The target is the RlpA-like protein double-psi beta-barrel domain-containing protein from Sordariomycetidae.

Target sequence: MQFRVATIALLVSAVAGAALPAEAEAGNEARGLIEARANGDITWYNVGLGACGKQNVDTDLIVALNKADFDPHTPNGNPNNNKLCGKKMRVSYNGKSVDVTLRDRCAGCKKGDVDLSPAAFKKLAPLGNGRVKGSWKWL

Starting binder: QNNMLYFEIKVTFKGVEQLAEVEYRPGGTFSLRVLDKNGEEAVYQYAADEEVSDDTKDAIEAIKAKAEELKKEREQ

Folding the sequences together gives this model.
């Protein structure tokens, strides 16, 4: 049973059958590391030929990841082979979120930043906002 | 609003003379598709002010020069 309430000073009733984000899934202490969220600027751009080697269109839900987070995963100097290509990411802003596929690299972005397709950014904010501060995590 | 430039240009990139396909954004960031050292397709990207290795400098400058030429033609 994974109903264990984290053994914190005052224990309360276990959550019945629900896995909460703060779940103390002790049985998966294999999660040893808490999945980290990254904070940064969220922007948008007109997409095209991406670093993962595929052609994208503005209606795709895709993300370009800043080069500082992208480049360590590129083997042999060819971005098309980056290990993160195709992974899903959840990007969040102001209580909204969008799930996107990593298809590109943002050469002009700072660490923590992501650059979204127009379709993806519109899920979070009007395109006219241009740049907002938010967060993301791998799925 | 899509003011991207699309062109092909012959460059020496990482020591290899080849035809590069370029997508060049208004802010000066661009992508190029070339072959890597193993003959496989690779898409590289550069920010406008990015420091680049010696074996890519001439290619990057040629790409920027071509982009400026095309911008002037578009402003007709």
């Amino acid at each position: 049973m994974q109903f264990r309430v984290a053994t914190i000073a005052l224990l309360v009733s276990a959550v019945a059958g629900a896995a909460l984000p703060a779940e103390a899934e002790a049985g998966n202490e294999a999660r040893g590391l808490i999945e980290a969220r990254a904070n940064g600027d969220i922007t948008w751009y007109n997409v095209g030929l991406g670093a993962c080697g595929k052609q994208n269109v503005d209606t795709d839900l895709i993300v370009a990841l800043n080069k500082a987070d992208f480049d360590p995963h590129t083997p042999n100097g060819n971005p098309n082979n980056n290990k993160l290509c195709g992974k899903k990411m959840r990007v969040s802003y102001n209580g909204k979120s969008v799930d996107v596929t990593l298809r590109d690299r943002c050469a002009g972005c700072k660490k923590g930043d992501v650059d979204l397709s127009p379709a993806a950014f519109k899920k979070l904010a009007p395109l006219g906002n241009g740049r907002v501060k938010g967060s993301w995590k791998w799925l | 609003q899509n003011n991207m430039l699309y062109f092909e240009i012959k460059v020496t990139f990482k020591g290899v003379e080849q035809l590069a396909e370029v997508e060049y954004r208004p802010g000066g960031t661009f992508s190029l598709r070339v072959l890597d050292k193993n003959g496989e397709e690779a898409v590289y990207q550069y920010a406008a002010d990015e420091e680049v290795s010696d074996d890519t400098k001439d290619a990057i400058e040629a790409i920027k020069a071509k982009a400026e030429e095309l911008k002037k033609e578009r402003e007709q």

All structures and binding effects described here are computed predictions, not experimental measurements.

Q: Is binding impaired by mutating the binder's N to Q at position 2, E to S at 41, V to Q at 43 and Y to D at 44?

A: Yes, predicted binding is severely impaired. The variant cannot be placed reliably, whereas the original V43 rests against target L49, G50 and A51, and Y44 against target P79. Losing these nonpolar contacts may be responsible. The starting binder remains the parent sequence, on which variants are built until one improves on it.

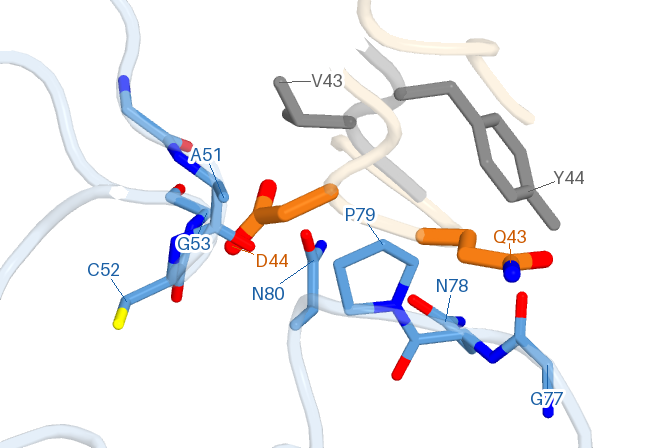
V to Q at 43 and Y to D at 44, overlaid on the parent pose near target G50 and P79 (old side chains gray, new orange, target blue). Only one of the repeated predictions is pictured each time, with dashes for its possible hydrogen bonds; the discussion ignores those that don't recur across predictions.

Q: Compared with the parent sequence, does N to R at position 2 with V to S at 43 improve binding?

A: No, predicted binding declines sharply. Serine adds hydrogen bonds to target G50 and N80 but gives up A51, and binder Q45 loses target D104 and R105. The new bonds seem poor compensation.

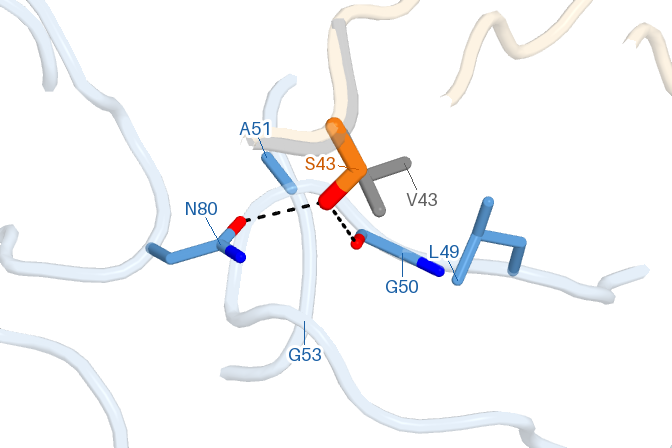
V to S at 43 near target G50 and N80, with the parent overlaid on the new pose.

Q: Is E to V at position 23 with V to T at 43 favourable or unfavourable?

A: Strongly unfavourable, as modelled. Threonine keeps valine's contacts, but position 23 loses target G48 and its hydrogen bond to the L49 backbone. That loss is the likelier cause, although binder S31 now bonds to the same backbone.

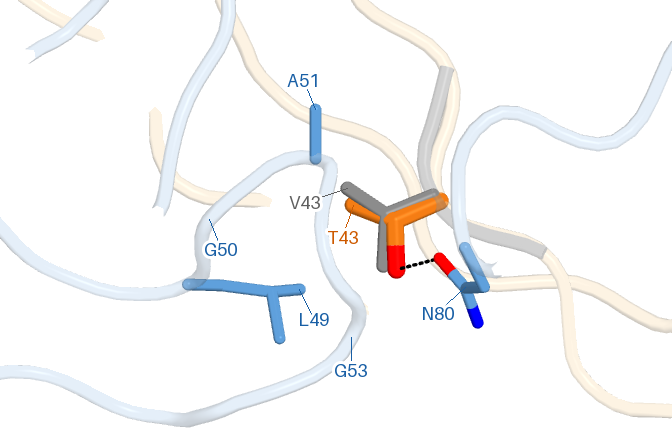
V to T at 43 near target L49 and N80.

Q: Does E to F at position 23 with A to D at 42 reduce binding?

A: Yes, greatly, in the prediction, and no dependable complex emerges. Phenylalanine's side chain cannot reproduce the hydrogen bond to target L49, while aspartate puts a charge where alanine meets target N78.

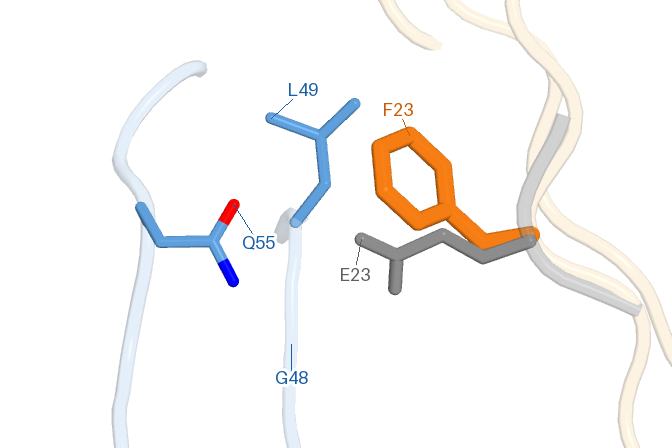
E to F at 23, overlaid near target G48 and L49.

Q: Could E to K at position 23, D to E at 36, E to D at 40 and A to S at 42 give a tighter hold?

A: No, the expected hold is far looser, with placement uncertain. The charge reverses beside target L49, and three residues near target N78 change, so blame cannot be assigned.

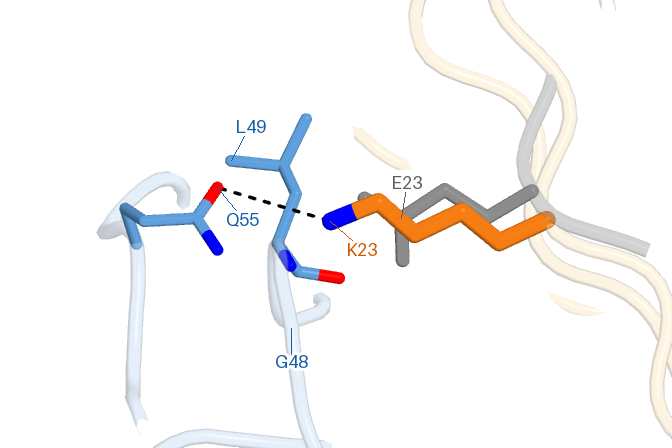
E to K at 23 near target G48 and L49.

Q: Is binding impaired by K to P at position 10 with Y to F at 46?

A: Yes, computed binding suffers badly. Contacts do not explain it: before and after, position 10 has no lasting partner and 46 only grazes target A107. Proline, lacking a backbone NH, may disrupt the binder's first strand.

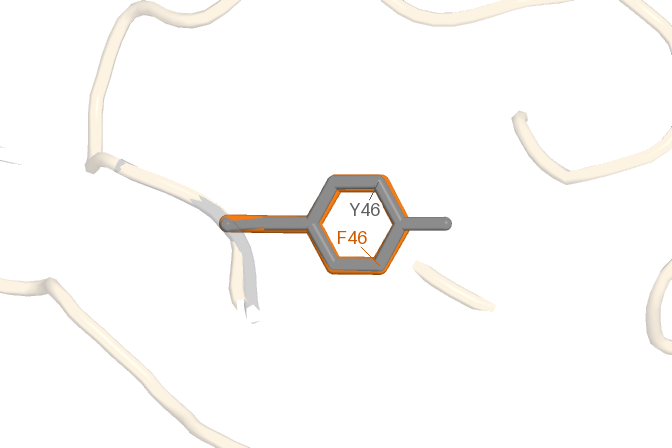
Y to F at 46, with the parent overlaid on the new pose.

Q: Relative to the parent sequence, do R to Y at position 25, R to D at 33, E to Q at 41 and A to T at 47 improve binding?

A: No, binding is far weaker in the model, which finds no settled arrangement. In the parent sequence, binder R25 lies against target Y45 and bonds to the N46 backbone, while binder R33 meets target L49. The arginines' long, flexible side chains may be hard to replace.

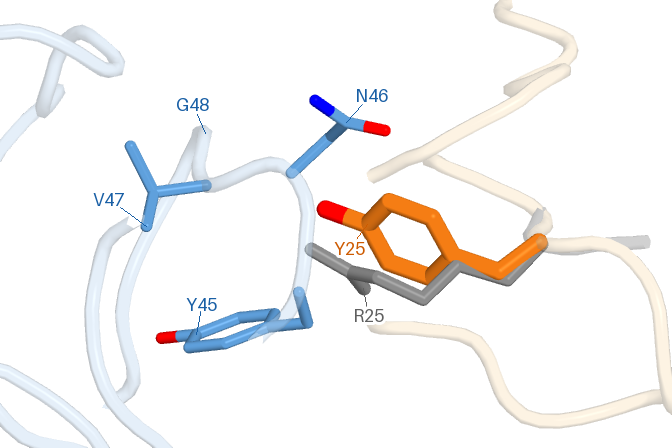
R to Y at 25, overlaid near target Y45 and N46.

Q: Does Q to R at position 45 with S to W at 53 count as favourable or unfavourable?

A: Unfavourable; predicted binding falls steeply. Arginine forms a salt bridge with target D104 but drops the hydrogen bond to the R105 backbone, and binder E23 loses its snug fit against target L49. Contacts gained elsewhere do not offset the decline. Repulsion from target R105 may contribute, as may the tryptophan, which finds no steady partner.

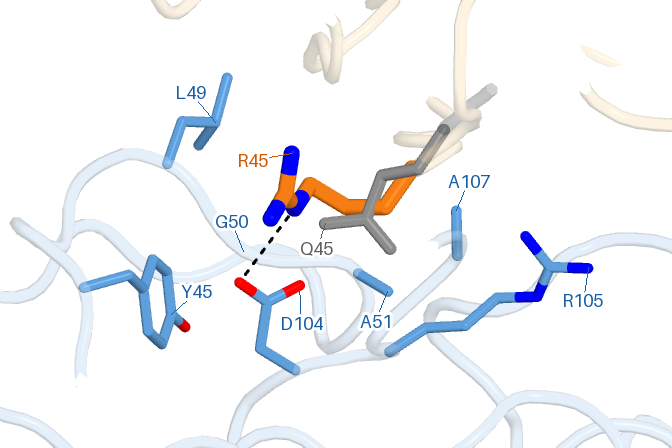
Q to R at 45 near target D104 and R105.

Q: Do R to V at position 25, V to W at 43, Y to T at 44 and Q to Y at 45 reduce binding?

A: Yes, modelled binding drops heavily, with no trustworthy placement. Four interface residues change together; tryptophan may be too large for valine's place against target G50 and A51.

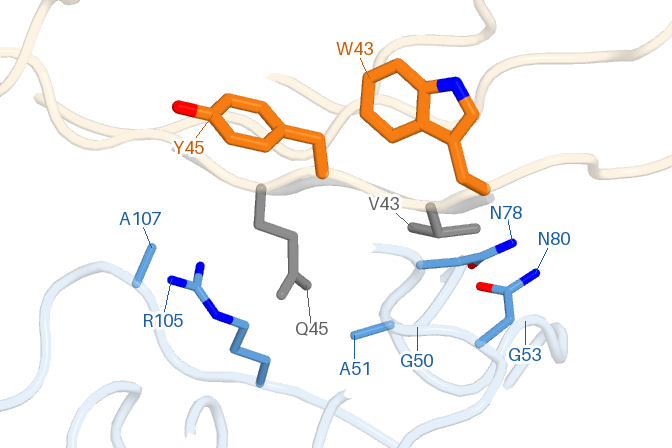
V to W at 43 and Q to Y at 45, overlaid near target A51 and R105.

Q: Could E to Q at position 21 with Q to T at 45 tighten the hold?

A: Yes, a tighter hold is predicted, and this becomes the parent sequence. Position 45 gives up target D104 but hydrogen-bonds to R105 through both backbone and side chain. Threonine suits strands and is the likelier contributor, since position 21 makes no stable contact, though neither mutation is tested alone.

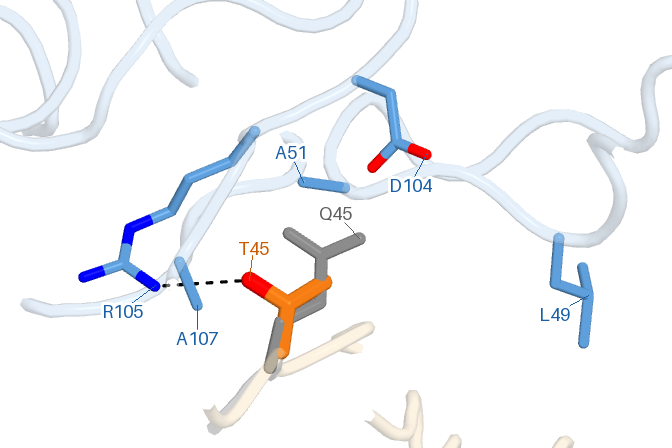
Q to T at 45 near target D104 and R105.

Q: Is binding impaired by E to D at position 23, A to T at 42, V to I at 43 and Y to R at 44?

A: Yes, severely, by prediction, and the binding geometry is unresolved. Three consecutive residues in the binder's fourth strand change, including the tyrosine that engages target G77 and P79. Any of the four mutations could contribute.

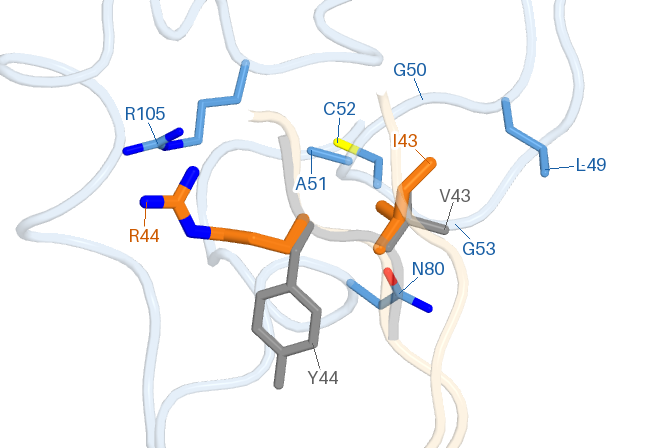
V to I at 43 and Y to R at 44, overlaid near target A51 and N80.

Q: Against the parent sequence, does V to F at position 43 with T to I at 45 improve binding?

A: No, expected binding is much weaker, without a credible complex. Phenylalanine may crowd target G50 and A51, and isoleucine lacks the hydroxyl that bonds to target R105.

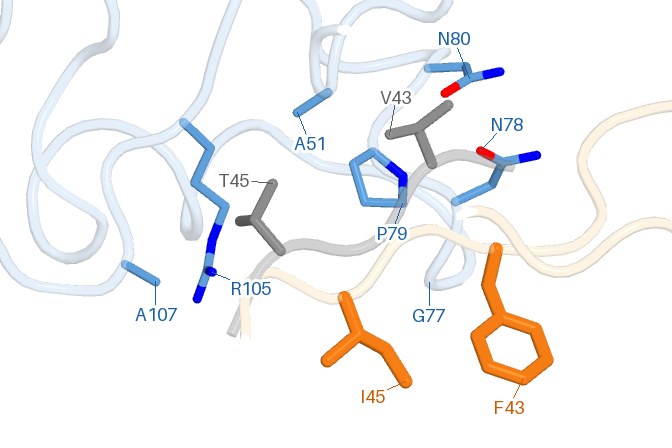
V to F at 43 and T to I at 45, overlaid near target A51 and R105.

Q: Is E to T at position 41 with V to W at 43 favourable or unfavourable?

A: Highly unfavourable, as computed, with no clear docking position. Position 41 binds target N78 and N80 through its backbone, which threonine could also do, so suspicion falls on tryptophan's bulk.

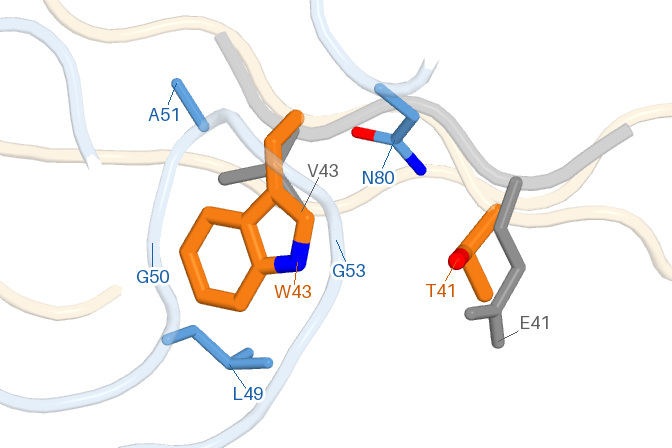
V to W at 43 and E to T at 41, overlaid near target G50 and N80.

Q: Does R to W at position 33 with E to Y at 50 reduce binding?

A: Yes, a large reduction is predicted, and the variant finds no definite seat. Binder E50 only skims target K67 and A107, so replacing the arginine against target L49 plausibly matters more.

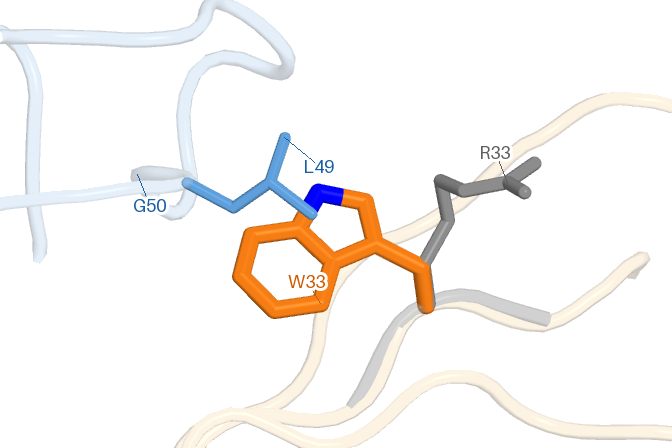
R to W at 33, overlaid near target L49 and G50.

Q: Could R to K at position 25, V to S at 43, Y to V at 44 and E to G at 50 strengthen the hold?

A: No, the modelled hold is much looser and its geometry doubtful. Side chains meeting target Y45, A51 and P79 all shrink or turn polar, probably weakening several patches together.

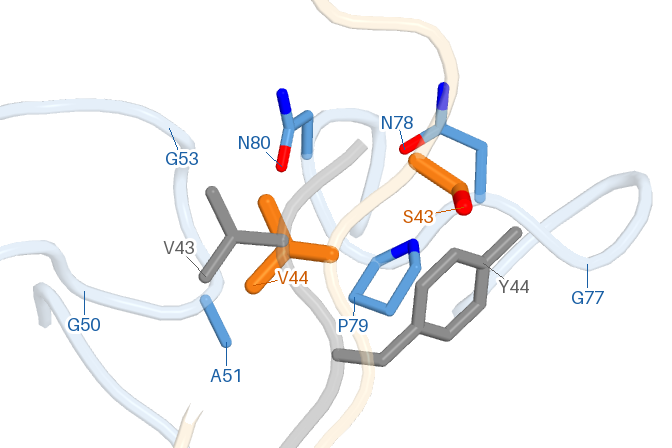
V to S at 43 and Y to V at 44, overlaid near target A51 and P79.

Q: Is binding impaired by R to H at position 25, E to Q at 40, V to F at 43 and E to M at 50?

A: Yes, predicted binding is far poorer, with no reliable fit. Positions 40 and 50 are peripheral; histidine may fall short of target N46, and position 43 again carries a bulky ring.

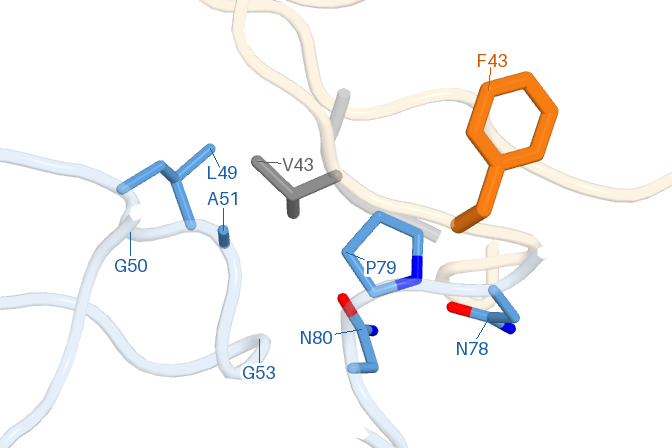
V to F at 43, overlaid near target G50 and A51.

Q: Compared with the parent sequence, does E to T at position 23 with A to T at 42 improve binding?

A: No, computed binding declines greatly, leaving the orientation uncertain. Threonine may be too short at 23 to reach the target's L49 backbone, or too wide at 42 beside target N78.

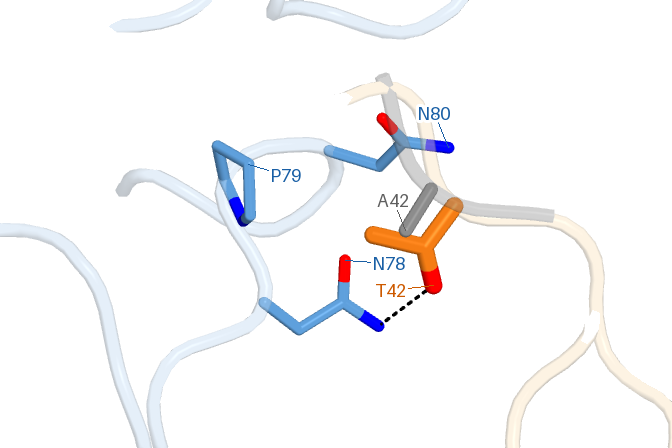
A to T at 42 near target N78, P79 and N80.

Q: Are L to E at position 19, E to D at 23, S to A at 31 and E to D at 41 together favourable or unfavourable?

A: Favourable, the model predicts, and this becomes the parent sequence. Binder D23 loses target G48 but retains the L49 backbone bond, and binder D41 keeps its backbone bonds to target N78 and N80. Position 19 stays out of steady contact and 31 still only brushes target L49. Meanwhile, binder N2 and M4 settle against target N46, and binder Q21 against target L49. The shorter side chains may permit a closer fit, though no single mutation earns the credit.

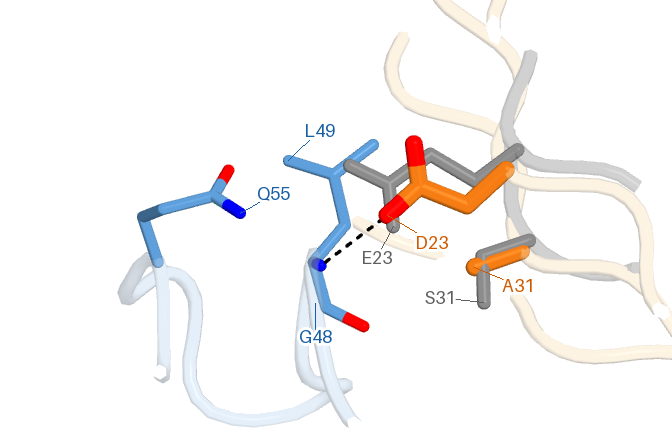
E to D at 23 and S to A at 31 near target G48 and L49.

Q: Do L to I at position 5, K to R at 10, Q to E at 21 and I to V at 60 reduce binding?

A: No, predicted binding holds about level, and the parent sequence is retained. Positions 5, 10 and 60 have no lasting target contacts. Position 21 releases target L49 and binder M4 releases target N46, suggesting those contacts are secondary.

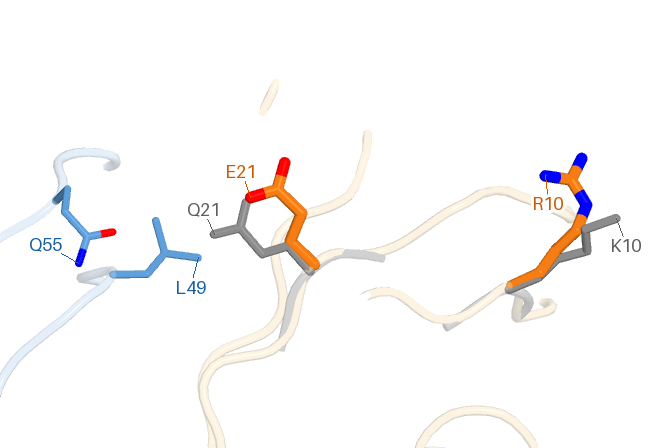
Q to E at 21 and K to R at 10, with target L49 and Q55.

The best design carries E19, Q21, D23, A31, D41 and T45, and is predicted to bind far better than the starting binder.

Final binder: QNNMLYFEIKVTFKGVEQEAQVDYRPGGTFALRVLDKNGEDAVYTYAADEEVSDDTKDAIEAIKAKAEELKKEREQ

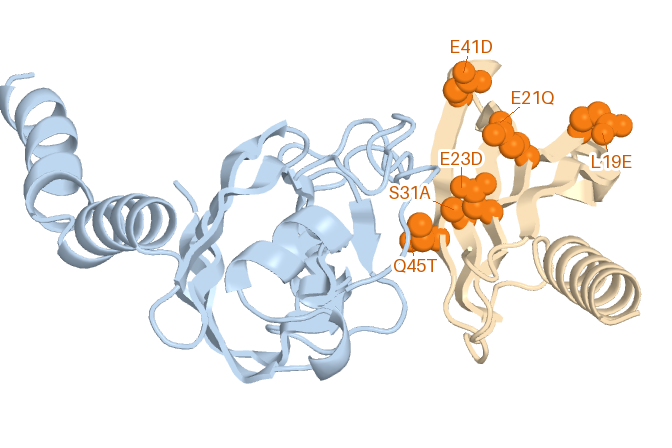
The final complex, with the target pale blue, the binder pale orange and mutated side chains as orange spheres.

The predictions favour a binder whose fourth strand lies along the target's loops, with backbone hydrogen bonds from positions 41 and 43 to the target's N78–N80 stretch. They prefer compact, nonpolar valine at 43 against target L49, G50 and A51, tyrosine at 44 for target G77 and P79, and small, polar threonine at 45 for target R105. Around this strand, they favour an acidic residue at 23 for the target's L49 backbone, arginines at 25 and 33 against target Y45 and L49, and aspartate at 36 for target N78.

They argue against aromatic or polar residues at 43, nonacidic residues at 23, enlarging alanine 42, bulky residues at 45 and proline within a strand. Each caution is an inference, because every variant combines several mutations.